# Shaping a nanobody around a helical site

A tyrosine on one helix of the target lay against all three binding loops (CDRs) of the starting nanobody. That target was ABC-three component system middle component 6, from Staphylococcaceae. All structures and outcomes here were computed, not measured.

Target sequence: MLIIDENSKPIDTIYYTAGCIMQCLKKESSESDEIYNTIRRNFNENLDFSTYLLALNFLFLIDKVMVDEKGILKCI

Starting nanobody: QVQLVESGGGLVRTGGSLRLSCAASGSIFDIYIFKWYRQAPGLQREWIATIYPLGEIYYASSVEGRFTGSRENEETVYLYLNNLEPEDTAVYYCEVFVIESVETYWGQGTQVTVSS

Predicted starting complex, target first:
């Protein structure tokens, strides 16, 4: 469950989600939709896909994740 | 894992200025969100500013225009306190959120005292 305090902004959800993606990938590389489902199950059942994609895109921008030729997401 | 080193507090006269700093000592690959808070005696802790990894900064309305945050690098941020008034007297705290580990750390605080 994502915890939002009185000074939380929508962008905080993106950064928290990015952390959740990293934690999942450190345990096991997998496909994007499987990571999304894992986050919804374990961290935030209300996570919409667009917020997940923004978080993932942030991680690509800062070179923390990659996708291999089989479409598997991995931590760099 | 992450250690926070706060500094820059002190005693200044009304109208004076101070620069607070907060440095997180972790991996150079860690990604941090920094927040500044303050707590005056007998009052609740007050959020002051948030400094995001890509440079975006937000301020509480109570200090906007007088306080300016900045990010020196991935691991160090400043808070410039300008035109200080006695009501700004408080212990100023740095909080860091480590995105990759989803962990939050707090500094011990630095005292700012503004004399009339």
């Amino acid at each position: 469950m994502l915890i939002i305090d009185e000074n939380s902004k929508p962008i905080d959800t993106i950064y928290y989600t990015a952390g959740c993606i990293m934690q999942c990938l450190k345990k096991e590389s997998s496909e994007s939709d499987e990571i999304y489902n894992t986050i919804r199950r374990n961290f935030n059942e209300n996570l919409d896909f667009s917020t997940y994609l923004l978080a993932l895109n942030f991680l690509f921008l800062i070179d923390k994740v990659m996708v291999d030729e089989k479409g598997i997401l991995k931590c760099i | 894992q992450v250690q926070l080193v706060e500094s820059g507090g002190g005693l200044v006269r009304t109208g004076g200025s101070l620069r607070l700093s907060c440095a997180a000592s972790g991996s150079i690959f860690d990604i941090y969100i920094f927040k500044w808070y303050r707590q005056a005696p007998g009052l609740q802790r007050e959020w002051i500013a948030t400094i995001y990894p890509l440079g975006e900064i937000y301020y509480a309305s109570s200090v906007e225009g007088r306080f300016t945050g900045s990010r020196e690098n991935e691991e160090t941020v400043y808070l410039y306190l300008n035109n200080l008034e006695p009501e700004d007297t408080a212990v100023y705290y740095c909080e860091v959120f480590v995105i990759e580990s989803v962990e939050t750390y707090w500094g011990q605080g630095t005292q700012v005292t503004v004399s009339s």

Each step changed the incumbent, the best design so far. Numbering is sequential along each chain, and residues are the binder's unless assigned to the target.

## Around target Tyr15

Step 1 combined I33W and Y58E. Ile33 had rested on target Tyr15, and Tyr58 on target Lys9. The variant was predicted to bind much less tightly than the incumbent. It could not be placed reliably, so no contacts explained the result.

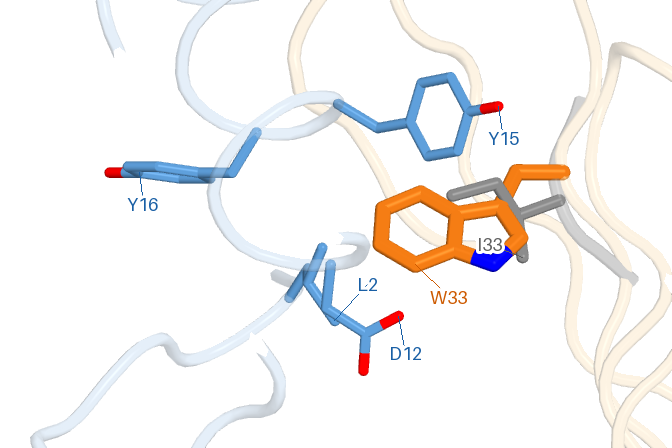
I33W near target Asp12, Tyr15 and Tyr16, with the old side chain gray, the new one orange and target residues blue. The close-ups each come from a single predicted structure, whose polar contacts are dashed; the text goes by what most predictions agree on, which may be fewer bonds.

Step 2 made Y52H and L54V. Tyr52 had touched target Ile11 and Tyr15 and hydrogen-bonded to target Asp12, while Leu54 met target Phe58. With both changes in place, modelled binding was far looser. No dependable arrangement emerged, though shrinking two CDR2 side chains may have removed support.

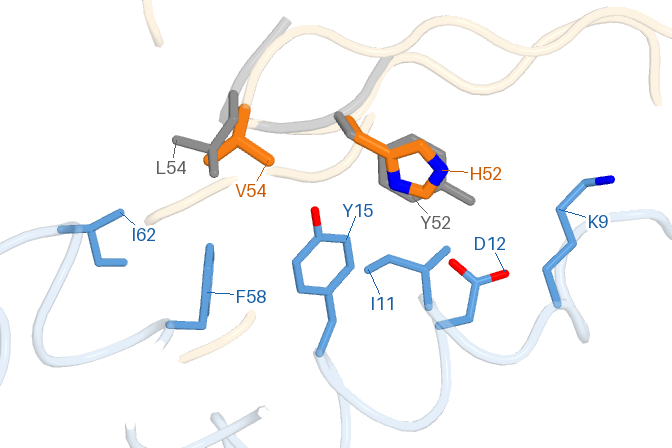
Y52H and L54V near target Asp12, Tyr15 and Phe58.

## CDR3 and the target's Tyr16–Gln23 stretch

Step 3 paired F29Y with V102I. The Phe29 backbone had hydrogen-bonded to target Lys64, and Val102 lay against target Tyr16, Gly19 and Gln23. Predicted binding moved upward, and both changes were kept. Tyr29 retained the bond and Ile102 also reached target Cys20, although Ser101 lost its backbone bond to target Gln23. The extra carbon plausibly filled space beside the glycine, but neither change was tested alone.

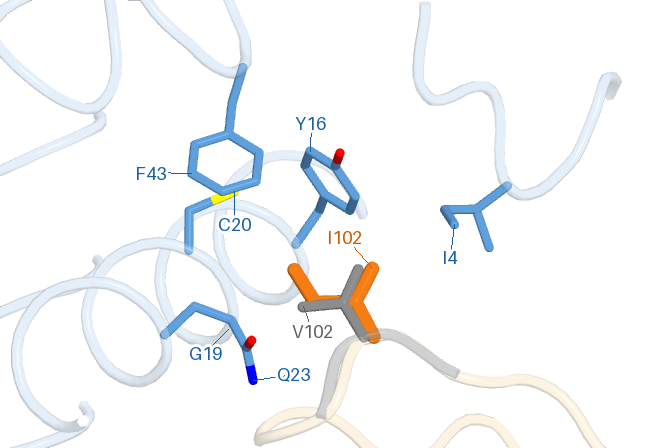
V102I beside target Tyr16, Gly19, Cys20 and Gln23.

Step 4, E100M, replaced a glutamate that touched target Met22 and formed a salt bridge with target Lys64. The model estimated about the same binding, so the incumbent stayed. Met100 touched both residues, while Ile31 left target Lys64 and Ile99 left target Ala18. Nonpolar contact may have offset these losses and the missing charge pair.

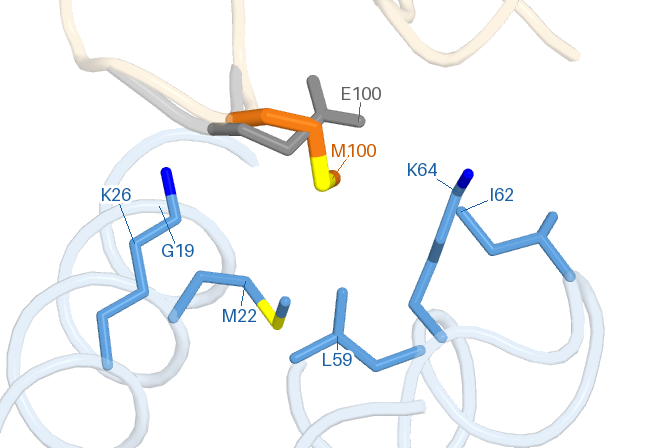
E100M near target Met22 and Lys64.

## CDR2 and its neighbouring loops

Step 5 introduced Y52D and S101K. Tyr52 had spanned target Ile11, Asp12 and Tyr15, whereas Ser101 only grazed target Gln23. The pair was predicted to strengthen binding and was carried forward. Asp52 hydrogen-bonded to target Tyr15, and Lys101 remained peripheral. The binder shifted: Lys35 formed a salt bridge with target Asp12, and Leu54 gained target Leu61 and Ile62. Tyr29 lost its backbone bond, and Pro53 and Ile99 left target Tyr15. The smaller residue at 52 perhaps allowed better seating, though the two changes were not separated.

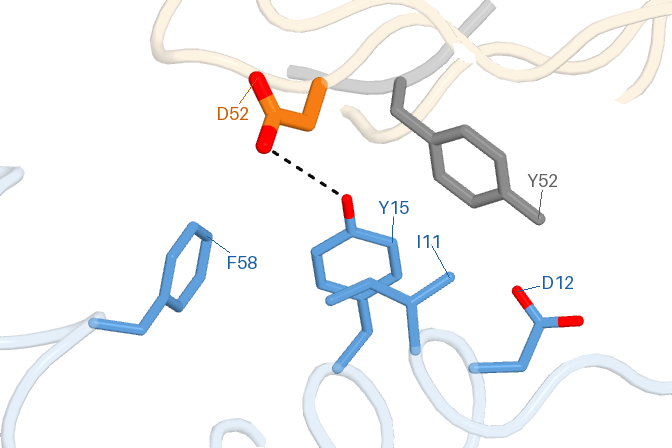
Y52D near target Ile11, Asp12 and Tyr15.

Step 6 tried I33Y and L54F. Ile33 had contacted target Tyr15, and Leu54 the hydrophobic patch of target Phe58, Leu61 and Ile62. This variant was expected to bind much less tightly than the incumbent. Tyr33 gained a hydrogen bond to target Asp12, but the binder moved, Phe54 missed target Leu61, and Phe97 left target Tyr15. One or both rings were probably too bulky.

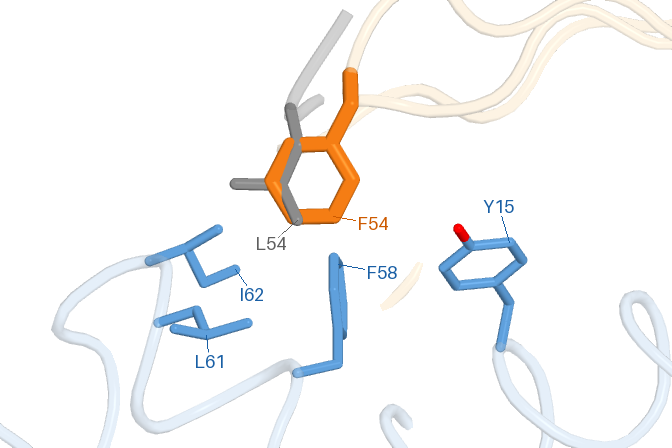
L54F beside target Phe58, Leu61 and Ile62.

Step 7 combined D52V with the reversion I102V. Asp52 had bonded to target Tyr15, and Ile102 reached target Cys20. Once the valines were installed, computed binding was far looser. Both interactions disappeared while the other contacts at these positions survived, suggesting that polarity at 52, reach at 102, or both mattered.

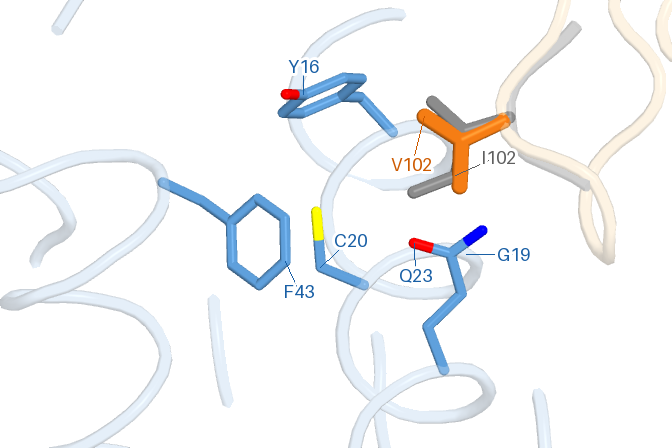
I102V near target Tyr16, Gly19 and Cys20.

Step 8 made L54Q and F97Y. Leu54 had covered the hydrophobic patch, and Phe97 lay against target Tyr15 and Tyr16. The predicted direction of binding was downward. Tyr97 added a hydrogen bond to the backbone of target Tyr15, but Asp52 lost its bond and Gln54 kept only target Ile62. A polar amide probably suited that patch poorly.

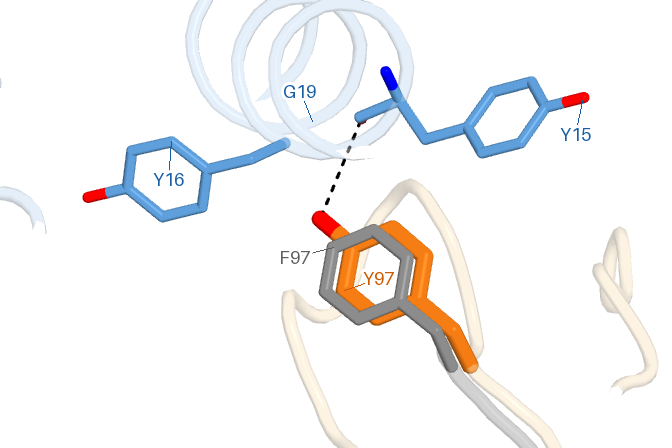
F97Y beside target Tyr15 and Tyr16.

## From target Asp12 along the helix

Step 9, K35N, changed the lysine paired with target Asp12. The model estimated essentially unchanged binding, and Lys35 stayed. Asn35 merely brushed target Lys9, Asp52 lost its hydrogen bond, and Leu54 left target Phe58. These interactions and the salt bridge thus seemed dispensable here, the polar ones perhaps because water competes for such partners.

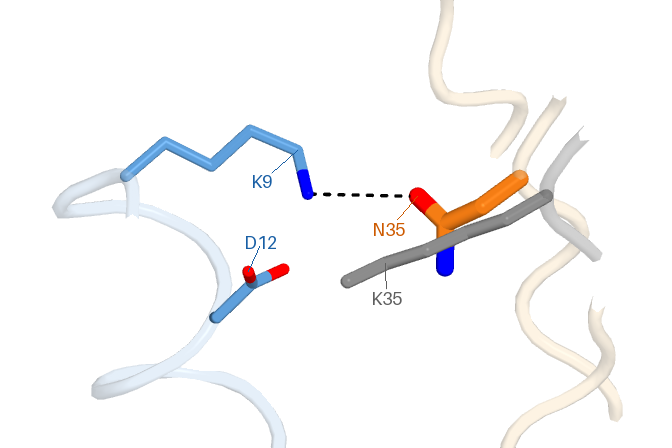
K35N near target Lys9 and Asp12.

Step 10 joined Y58D and I99S. Tyr58 had leaned on target Ile11, and Ile99 on target Ala18 and Phe58. The pair was predicted to weaken binding. Asp58 scarcely reached target Lys9, and Ser99 hydrogen-bonded to the backbone of target Tyr15. That bond apparently did not repay the lost nonpolar packing.

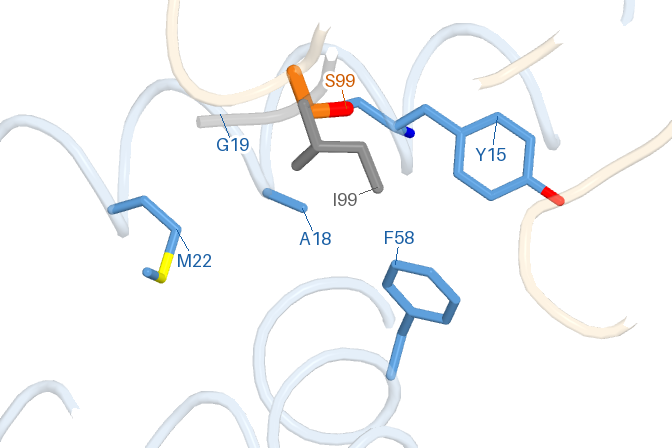
I99S near target Tyr15, Ala18 and Phe58.

Step 11 brought D52S and L54V, where Asp52 had bonded to target Tyr15 and Leu54 covered the hydrophobic patch. The variant was modelled as binding less tightly than the incumbent. Ser52 only skimmed target Tyr15, and Val54 hardly met target Ile62. Both seemed too short for their partners.

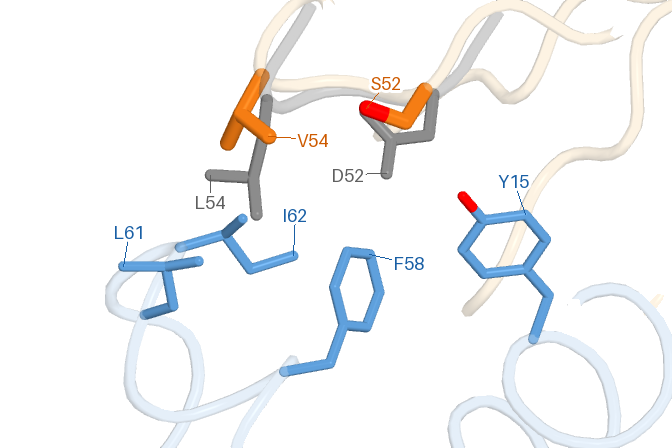
D52S and L54V near target Tyr15, Leu61 and Ile62.

Step 12 tested K101E and I102Q. Lys101 had grazed target Gln23, while Ile102 lay across target Tyr16, Gly19, Cys20 and Gln23. With these changes, predicted binding became much looser. Glu101 made no lasting contact. Gln102 hydrogen-bonded to the target's Gln23 and Tyr16 backbone but lost target Cys20, and Glu100 lost its backbone bond to target Gln23. Burying an amide may have been costly, as may the charge reversal.

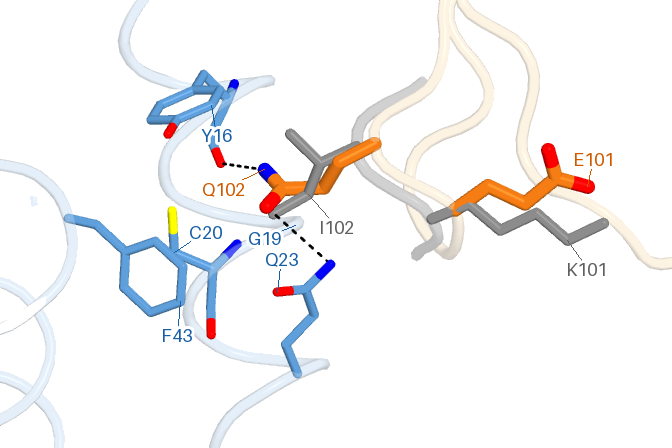
K101E and I102Q near target Tyr16, Cys20 and Gln23.

## The surface at target Tyr15 and Ala18

Step 13 combined I33F and T50Y. Ile33 had sat against target Tyr15, which Thr50 barely reached. Computed binding went down. The binder shifted, with Phe33 still on that tyrosine and Tyr50 just brushing target Ser8. The added bulk may have forced a less favorable seating.

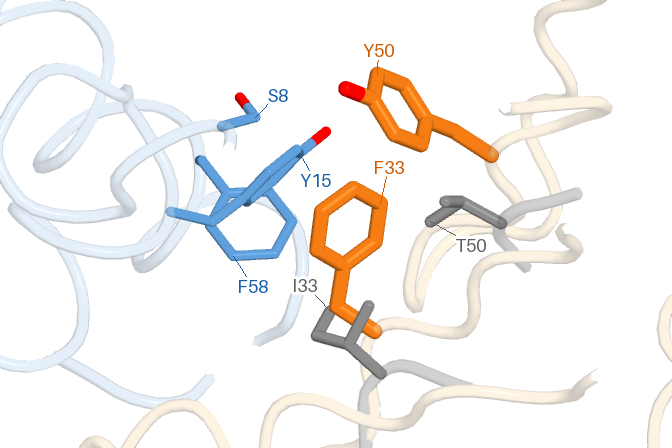
I33F and T50Y near target Ser8 and Tyr15.

Step 14 made I99Y and I102S. Ile99 had touched target Ala18 and Phe58, and Ile102 the surface around target Gly19. The model estimated greatly diminished binding and gave no trustworthy placement. Crowding at 99 and lost packing at 102 therefore remained conjectures.

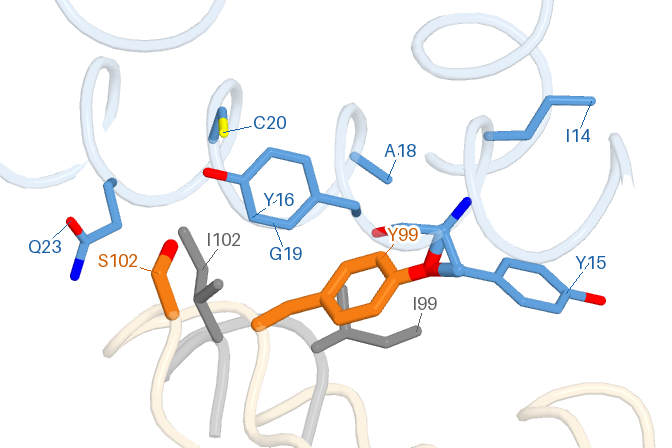
I99Y and I102S near target Ala18, Gly19 and Cys20.

Step 15, I99V, removed one carbon from the side chain touching target Ala18 and Phe58. It was predicted to strengthen binding and entered the incumbent. Val99 kept target Ala18, while both it and Leu54 lost target Phe58. The contacts did not explain the gain, though a compact nonpolar residue may have fitted more easily.

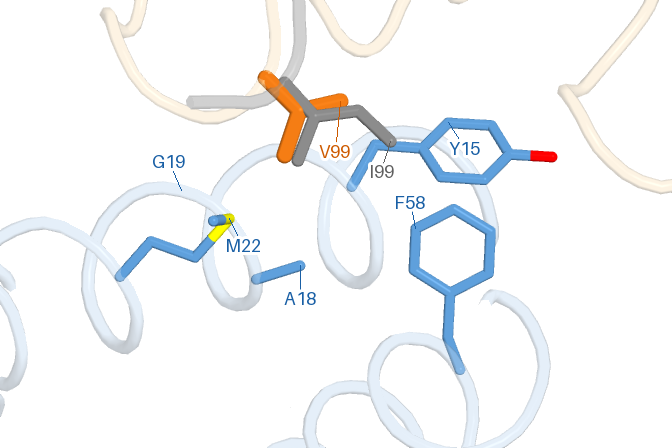
I99V near target Ala18 and Phe58.

Step 16 made I33F alone, where Ile33 had rested on target Tyr15. The variant was predicted to bind much less tightly than the incumbent. Phe33 added target Ile11, Pro53 regained target Tyr15 and Leu54 target Phe58, but Ile31 lost target Met22. The contacts gave no clear cause, yet every variant with a ring at 33 had fared worse, suggesting limited room.

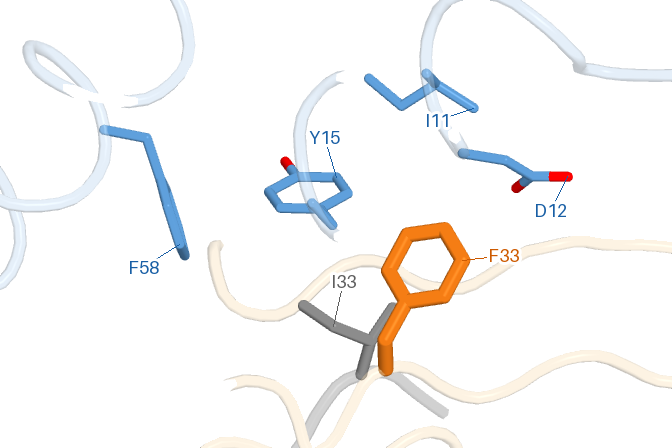
I33F beside target Ile11 and Tyr15.

## The whole interface

The best design came from step 15 and carried F29Y, Y52D, I99V, S101K and V102I. It was predicted to bind far better than the start, with moderate confidence in its modelled interface.

Final sequence: QVQLVESGGGLVRTGGSLRLSCAASGSIYDIYIFKWYRQAPGLQREWIATIDPLGEIYYASSVEGRFTGSRENEETVYLYLNNLEPEDTAVYYCEVFVVEKIETYWGQGTQVTVSS

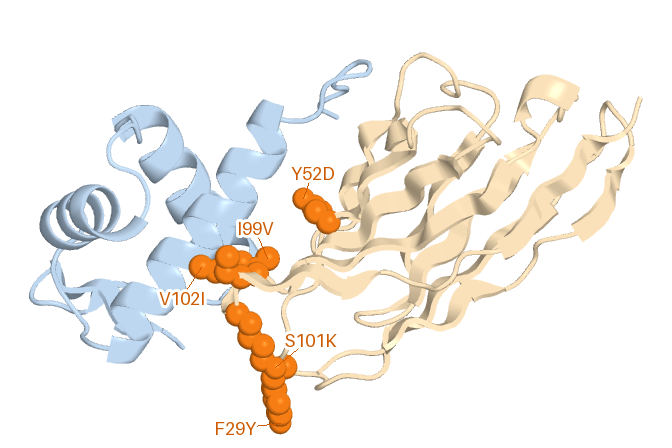
The final complex, with the target pale blue, the binder pale orange and side chains that differ from the start as orange spheres.

The predictions favored a close, mostly nonpolar fit. Ile33, Phe97 and the small, polar Asp52 surrounded target Tyr15. Leu54 reached target Leu61 and Ile62, compact Val99 met target Ala18, and Ile102 covered target Gly19 and Cys20. At the edges, Ile31 and Glu100 touched target Met22, and Tyr58 touched target Ile11. Either salt bridge, from position 35 or 100, could be given up with little predicted effect.

Although many preferences rested on paired changes, the predictions argued against aromatic rings at 33, shorter or bulkier residues at 54, and polar side chains at 54, 99 or 102, even where these offered new hydrogen bonds.